The target was the chemotaxis phosphatase CheX-like domain-containing protein from Thermodesulfobacteriota, possibly as a single domain: MDLDLQKQIIDSTQAVFDTMLMMPLTPGMSLAEKVYEFKNSISGMLGFAGEIQGMLTIHCPQEVAFAITSALLGMDVDEVDADVKDTVGEMANMILGGIKDGFTEHGVEINLAVPTVLAGRSYRVSGMDDASWTTVPFYLDEGELLVELKLKAPK
The starting binder was an 89-residue minibinder: GDIELITFSVTVFKDDDQDEENSATVTLNKPIDLDDDGVSYNPPSEEELDEVLEAIKNGETDISFEIDFLPPEEQQEYLEKLIELLEAQ

Predicted starting complex, target first:
Amino acid sequence: MDLDLQKQIIDSTQAVFDTMLMMPLTPGMSLAEKVYEFKNSISGMLGFAGEIQGMLTIHCPQEVAFAITSALLGMDVDEVDADVKDTVGEMANMILGGIKDGFTEHGVEINLAVPTVLAGRSYRVSGMDDASWTTVPFYLDEGELLVELKLKAPK
Amino acid sequence: GDIELITFSVTVFKDDDQDEENSATVTLNKPIDLDDDGVSYNPPSEEELDEVLEAIKNGETDISFEIDFLPPEEQQEYLEKLIELLEAQ
């Protein structure tokens, strides 16, 4: 399989922000080191399986999640609630949906789980330590969000 | 149908120092239905889940457990209860 995962992450994430939120993002360079630990943040985690197995994770500082939720709902958002958590989960769905389309174009089919959303003051997300990983930061006025894609090697 | 599990862990800390002795770790096993036939769930007993929450309420730390085969909404609710209890301390 010859997929450019950084490009897939960037293309899908920018498409979601451009078409569903009308919020342009600036992608950064893929990270050289994993980021596991977060503060005052919301993370959406979405597993997938099929011809390959993996997990997509989005990590938002709460101010970034507020901005995204405000853009989606057309209203002021200033606290973590069900709407903010649902928005982060739906973003994970939409971003992975775009990546799934890229996989389909390369003859690889996957099915998605249901997202898990964590909002917390201080936490770590770990797992799939034997998988390859690609993490792309994206910048907006309210801060920096991360999109991480982990893939297990095909058998 | 044909089910695959994706496993990951969340560690929630009592305070900003991220000291593992002041944390709880939840391992989540997320089912993925490869045949789109639906997923059959076999949740742990309510008693098993309540024991972990009670341990956190009583100030126990360095807790680790797994959540298997809960429906996604129930997994989400349990995770949120755990976080709320841990952060309230």

The target site was built mainly from strands. Nonpolar residues (Met45 to Ala49, Met55, Leu112, Val117, Leu118) formed its middle, while Glu37, Lys39, Lys85, Arg121 and Arg124 supplied charge around them. The binder's first strand lay alongside the target strand at Ser122 to Ser126, with backbone-to-backbone hydrogen bonds from Ser9, Thr11 and Phe13. Its Ile6, Phe8 and Val10 covered nonpolar target residues, its second strand approached Asn111 and Thr116, and its second helix ran past Val114, Val117, Lys85 and Arg121. The structures and the effects described here all come from computation, and no experiment has yet tested them.

The first round combined glutamine in place of Asp33, serine in place of Asp36 and lysine in place of Leu79. As far as binding the target goes, this set was predicted to be strongly detrimental, and the baseline stayed as it was. Asp33, on the second strand, had made a backbone hydrogen bond to target Asn111; Asp36 and Leu79 had made only marginal contacts. The model could not place the variant reliably, so its new contacts are unknown. One plausible cost was lysine's charge beside Val117, where leucine had been nonpolar.

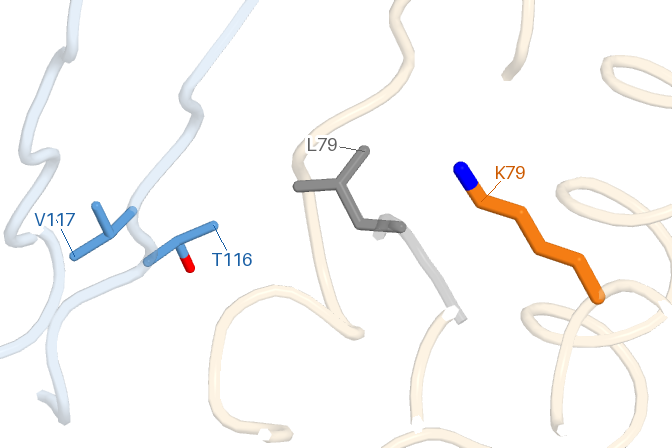
Lysine (orange) in place of binder Leu79 (gray), laid onto the earlier design's pose near target Thr116 and Val117 (blue). Each close-up shows one of several predicted models, with close polar atoms joined by dashes; a bond that most other predictions lack is treated as absent in the text.

The second round brought valine in place of Phe13, tryptophan in place of Leu34 and lysine in place of Glu80. Binding to the target was examined for this variant, and the predicted result was a large loss relative to the baseline, which was kept. Phe13 had covered target Ser122, Tyr123 and Arg124, Leu34 had rested against Ala49, and Glu80, on the second helix, had formed a salt bridge with Lys85. Again no dependable pose emerged. Lysine at position 80 would have set positive charge against positive charge, which may have contributed.

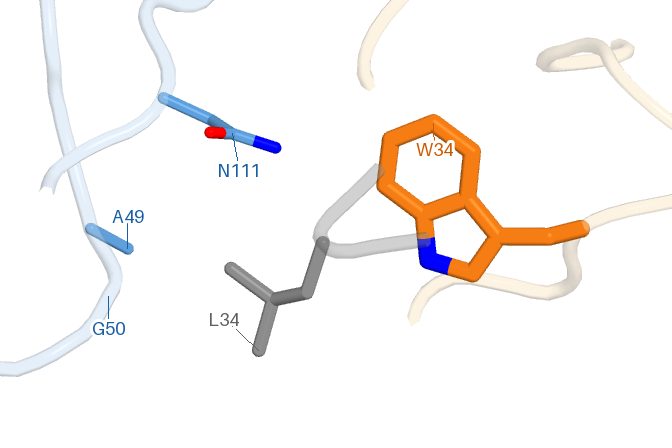
Tryptophan in place of binder Leu34, laid onto the earlier design's pose near target Ala49, Gly50 and Asn111.

The third round paired aspartate in place of Ser9 with glycine in place of Asp36. What happened to predicted binding was that it went down sharply, so neither mutation was carried forward. Ser9 had paired with target Ser126 through backbone hydrogen bonds in the first strand, whereas Asp36 sat in a loop at the edge of the site. The variant's pose was too uncertain to interpret. A new negative charge in the middle of the strand may have been unfavorable.

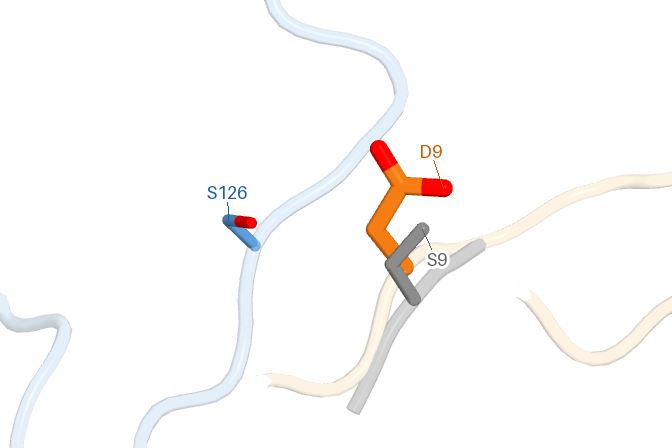
Aspartate in place of binder Ser9, beside target Ser126.

The fourth round placed methionine in place of Gln18 and glutamine in place of Lys30. Due to these mutations, the interaction was predicted to be reinforced, and the variant became the baseline. In its loop, Gln18 had lain against target Glu37 and Lys39 and hydrogen-bonded to Ser122; Met18 gave up that bond but covered all three residues. On the second strand, Lys30 had reached only Thr116, while Gln30 kept that bond and added others to the backbones of Met45, Gly47 and Val114. An uncharged polar side chain may have suited this position better, although the two mutations were not separated.

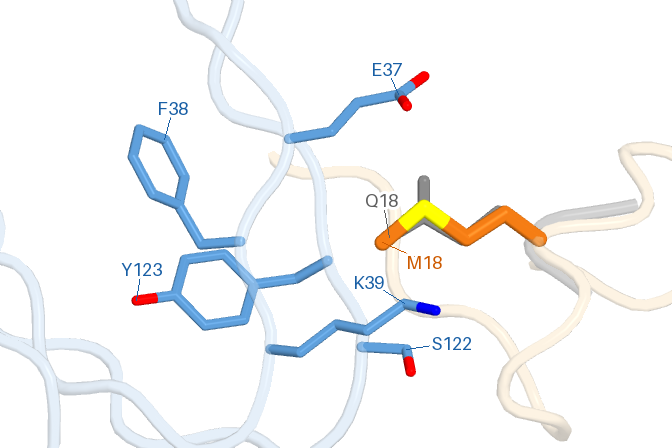
Methionine in place of binder Gln18, near target Glu37, Phe38, Lys39, Ser122 and Tyr123.

The fifth round tested isoleucine in place of Gln30 and glutamate in place of Gln76. The complex between the target and this variant was predicted to bind about as tightly as the baseline, which was retained. Ile30 lost every hydrogen bond that Gln30 had made and only grazed Ala113 and Thr116. On the second helix, Glu76 still lay against Val117 but lost the side-chain bond to that residue's backbone. The contacts alone do not explain why so little changed.

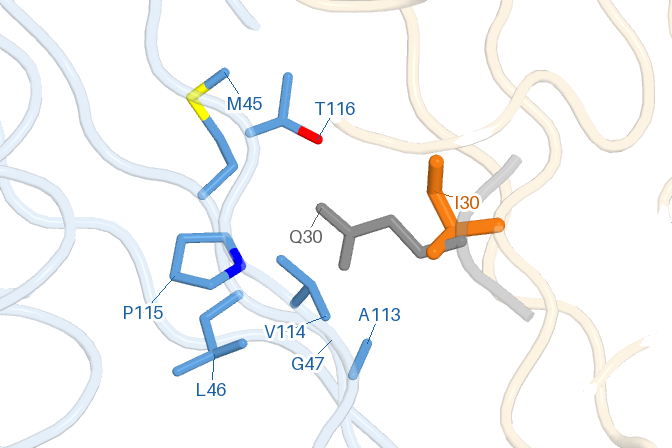
Isoleucine in place of binder Gln30, near target Met45, Leu46, Gly47, Ala113, Val114, Pro115 and Thr116.

The sixth round used leucine in place of Phe8 and serine in place of Asp15. As far as binding the target goes, the pair was predicted to be roughly neutral, and the baseline did not change. Phe8, on the first strand, had covered target Met45, Met55 and Thr116; Leu8 kept the two methionines but not Thr116. Residue 15 touched Ser122 only lightly before and after. Leucine, still large and nonpolar, probably preserved most of what mattered against the methionines.

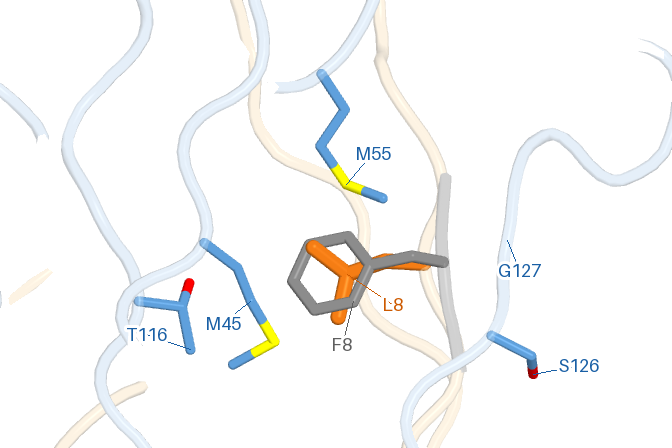
Leucine in place of binder Phe8, near target Met45, Met55, Thr116, Ser126 and Gly127.

The seventh round joined aspartate in place of Ser9, glutamate in place of Asp16 and arginine in place of Gln30. Binding to the target was examined for this variant, and the predicted result was a loss relative to the baseline, which stood. Asp9 retained the backbone pairing with Ser126. Glu16 kept its backbone bond to Lys39 but lost the side-chain bond to Ser122, and Arg30 kept only the bond to Thr116. Restoring a positive charge at position 30 may have been part of the cost.

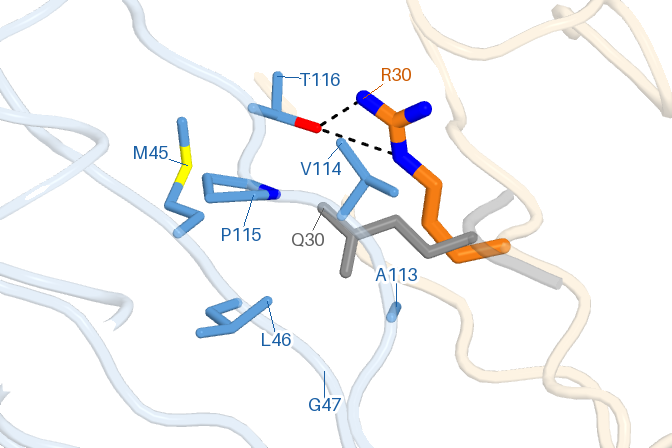
Arginine in place of binder Gln30, near target Met45, Leu46, Gly47, Ala113, Val114, Pro115 and Thr116.

The eighth round combined phenylalanine in place of Met18 with glycine in place of Asp36. What happened to predicted binding was that it went up, and both mutations entered the baseline. Phe18 covered the same target residues as Met18: Glu37, Lys39 and Ser122. Gly36 lost the slight contact with Asn111, and Asp16 lost its side-chain bond to Ser122. Phenylalanine's broad nonpolar surface may have helped, but the change at position 36 came with it.

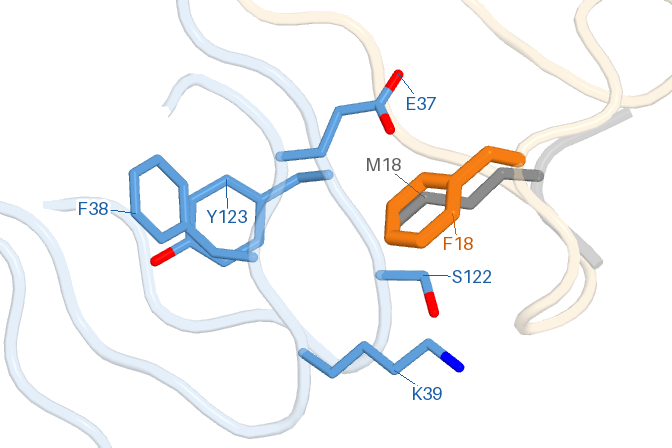
Phenylalanine in place of binder Met18, near target Glu37, Phe38, Lys39, Ser122 and Tyr123.

The ninth round introduced valine in place of Lys14, glycine in place of Asp62 and valine in place of Ile83. Due to these mutations, the interaction was predicted to be reinforced, and all three were carried forward. Val14, in the loop after the first strand, kept the backbone bond to target Arg121. Residue 62 lay away from the target, and Val83, on the second helix, met Leu118 more lightly than isoleucine had. Removing a positive charge near Arg121 may have helped; the contacts do not otherwise account for the gain.

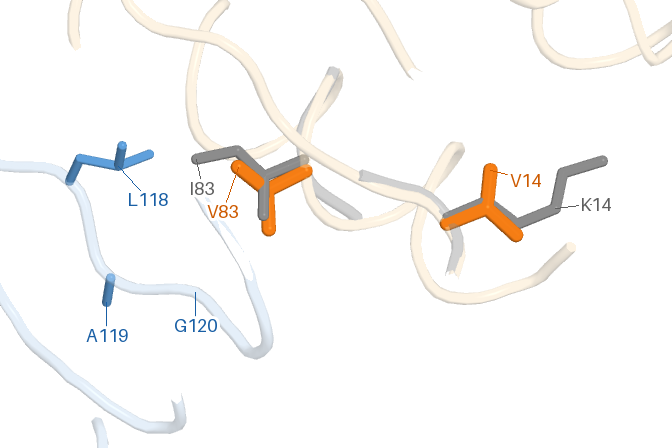
Valine in place of binder Ile83 and valine in place of binder Lys14, near target Leu118, Ala119 and Gly120.

The tenth round set alanine in place of Ser9, tryptophan in place of Val14 and threonine in place of Asp33. The complex between the target and this variant was predicted to bind far less tightly than the baseline, which was kept. Ala9 and Thr33 preserved their backbone bonds to Ser126 and Asn111. Trp14 lost the backbone bond to Arg121 and merely brushed that residue; its bulk may have been hard to accommodate. Gln75 also lost its bond to Thr116.

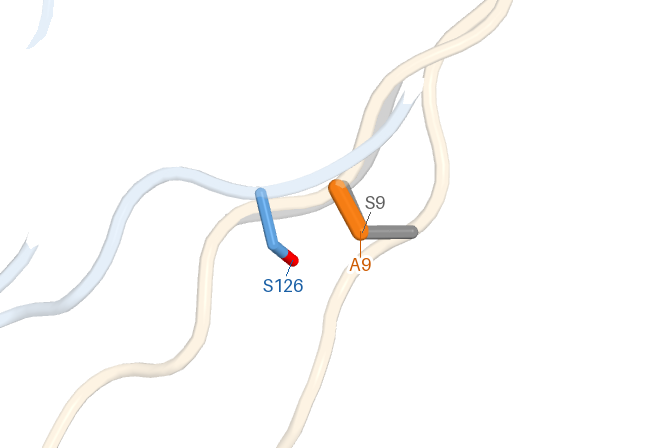
Alanine in place of binder Ser9, beside target Ser126.

The eleventh round brought leucine in place of Thr7, threonine in place of Ser9 and isoleucine in place of Leu86. As far as binding the target goes, the set was predicted to be about neutral, so the baseline remained. Leu7 made light contacts with Met55, Gly127 and Met128, Thr9 kept the pairing with Ser126, and residue 86 stayed clear of the target. Nearby, Phe8 gained contact with Leu46 and Gly47 but lost Thr116, a mixed exchange consistent with little net change.

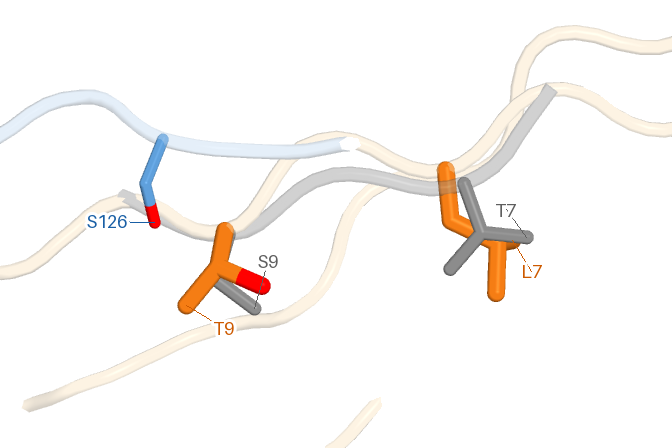
Threonine in place of binder Ser9 and leucine in place of binder Thr7, near target Ser126.

The twelfth round paired threonine in place of Ser9 with aspartate in place of Glu87. Binding to the target was examined for this variant, and the predicted result was a large loss relative to the baseline, which was unchanged. Thr9 kept its backbone pairing. Near the end of the second helix, Glu87 had lain against Arg121 and bonded to it through both its own backbone and its side chain; Asp87 kept only the bond from its own backbone. Aspartate carries the same charge on a shorter side chain, which may explain the lost reach.

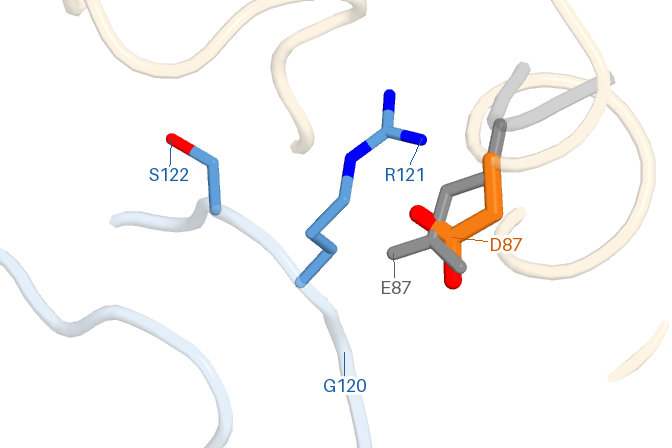
Aspartate in place of binder Glu87, near target Gly120, Arg121 and Ser122.

The thirteenth round used isoleucine in place of Phe8 and threonine in place of Ser9. What happened to predicted binding was that it went down, and the baseline was retained. Ile8 still covered Met45 and Met55 but not Thr116, while Thr9 held its pairing with Ser126. Ile6 also lost contact with Met55. Isoleucine's smaller side chain may have filled the space less well, yet leucine had lost the same Thr116 contact at little predicted cost, so contacts alone do not separate the two.

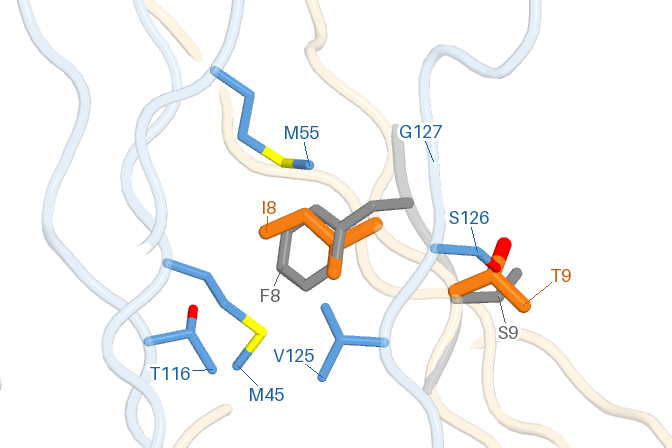
Isoleucine in place of binder Phe8 and threonine in place of binder Ser9, near target Met45, Met55, Thr116, Val125, Ser126 and Gly127.

The fourteenth round combined threonine in place of Ser9, aspartate in place of Glu80 and aspartate in place of Glu87. Due to these mutations, the interaction was predicted to be undermined, and none was adopted. Asp80 kept the salt bridge with Lys85 but covered less of it. Asp87 again lost the side-chain bond to Arg121's backbone. Both acids kept their charge, so shorter reach is the likelier cost.

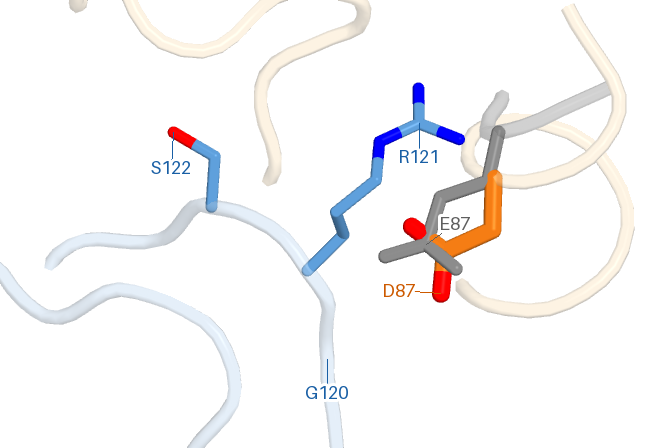
Aspartate in place of binder Glu87, near target Gly120, Arg121 and Ser122.

The fifteenth round joined threonine in place of Ser9, isoleucine in place of Leu86 and aspartate in place of Glu87. The complex between the target and this variant was predicted to bind less tightly than the baseline, which stayed in place. Thr9 kept its pairing and Ile86 remained away from the target, but Asp87 only skimmed Arg121, with both hydrogen bonds gone. The shorter acid again offers a plausible reason.

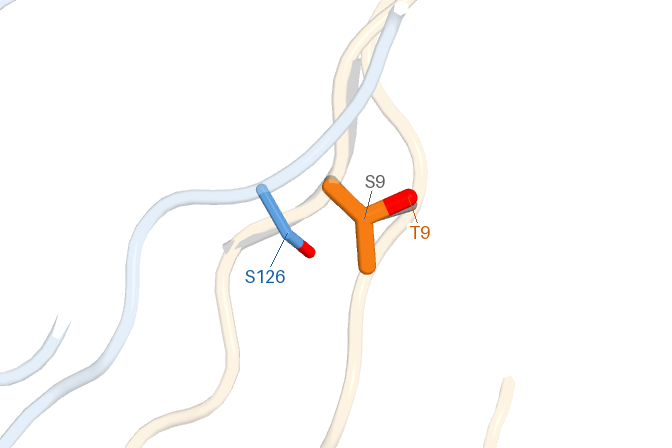
Threonine in place of binder Ser9, beside target Ser126.

The sixteenth round placed leucine in place of Ile6, glutamate in place of Thr11 and valine in place of Phe18. As far as binding the target goes, this set was predicted to be strongly detrimental, and the baseline was kept. Leu6 had only light contacts where Ile6 had covered Gly47, Phe48, Gln53 and Met55. Glu11 gained a salt bridge with Arg124, but Glu20 lost its own to the same residue. Val18 no longer reached Lys39, perhaps because it is smaller than phenylalanine.

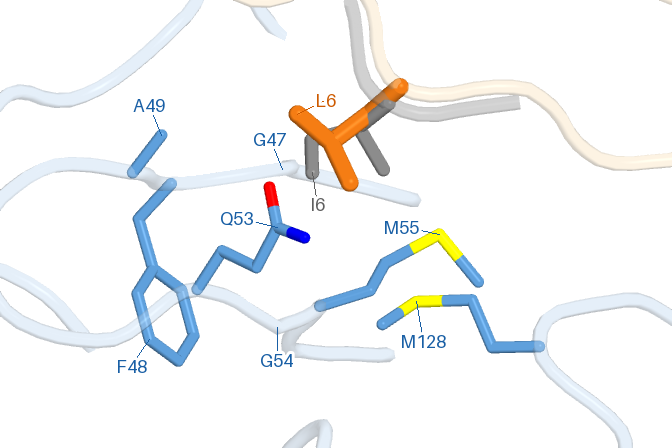
Leucine in place of binder Ile6, near target Gly47, Phe48, Ala49, Gln53, Gly54, Met55 and Met128.

The seventeenth round tested isoleucine in place of Phe8 with aspartate in place of Glu87. Binding to the target was examined for this variant, and the predicted result was a large loss relative to the baseline, which was not replaced. Ile8 again missed Thr116. Asp87 still lay against Arg121 but made neither of the earlier hydrogen bonds. Two smaller side chains at separate contact points may have added their costs together.

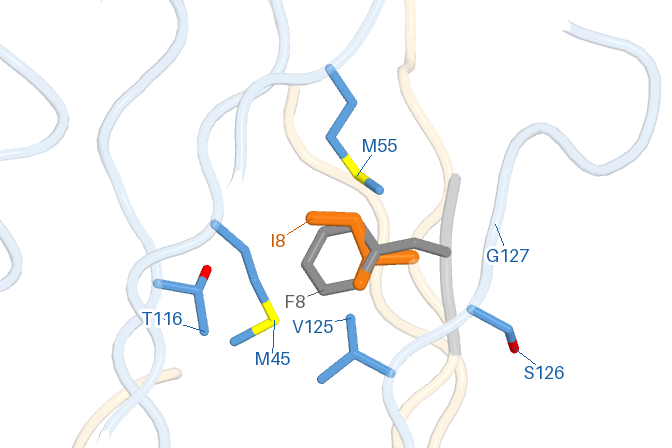
Isoleucine in place of binder Phe8, near target Met45, Met55, Thr116, Val125, Ser126 and Gly127.

The best design overall was therefore the ninth-round variant, predicted to bind far better than the start. It carried Val14, Phe18, Gln30, Gly36, Gly62 and Val83: GDIELITFSVTVFVDDDFDEENSATVTLNQPIDLDGDGVSYNPPSEEELDEVLEAIKNGETGISFEIDFLPPEEQQEYLEKLVELLEAQ

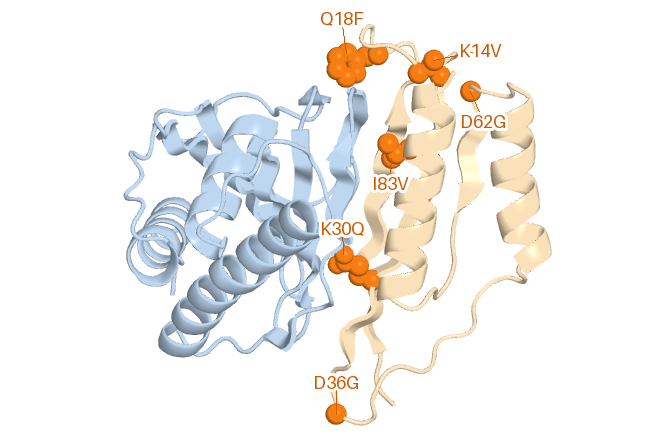
The whole final complex, with the target in pale blue, the binder in pale orange and the side chains that differ from the start as orange spheres.

Taken together, the predictions favored a binder whose first strand pairs with target Ser122 to Ser126 and presents large nonpolar side chains to the target's nonpolar center. Phenylalanine or leucine appeared suitable at position 8, while isoleucine there accompanied losses; isoleucine at position 6 was the better-supported choice. At position 9, threonine was tolerated in one combination, whereas aspartate appeared only in losing ones. Position 18 favored a large nonpolar residue, methionine and then phenylalanine, over Glu37, Lys39 and Ser122. Position 30 favored an uncharged side chain, with glutamine offering the most hydrogen bonds.

On the second helix, the predictions favored full-length glutamate at position 87 against Arg121, since every combination with aspartate there lost ground. Glutamate at position 80 suited Lys85, and lysine in its place is best avoided. At position 14, valine was favored over the original lysine, while tryptophan accompanied a large loss. Because most mutations were tested together, these remain preferences rather than isolated effects, and position 36 remains unresolved: glycine there appeared in both a losing and a winning combination.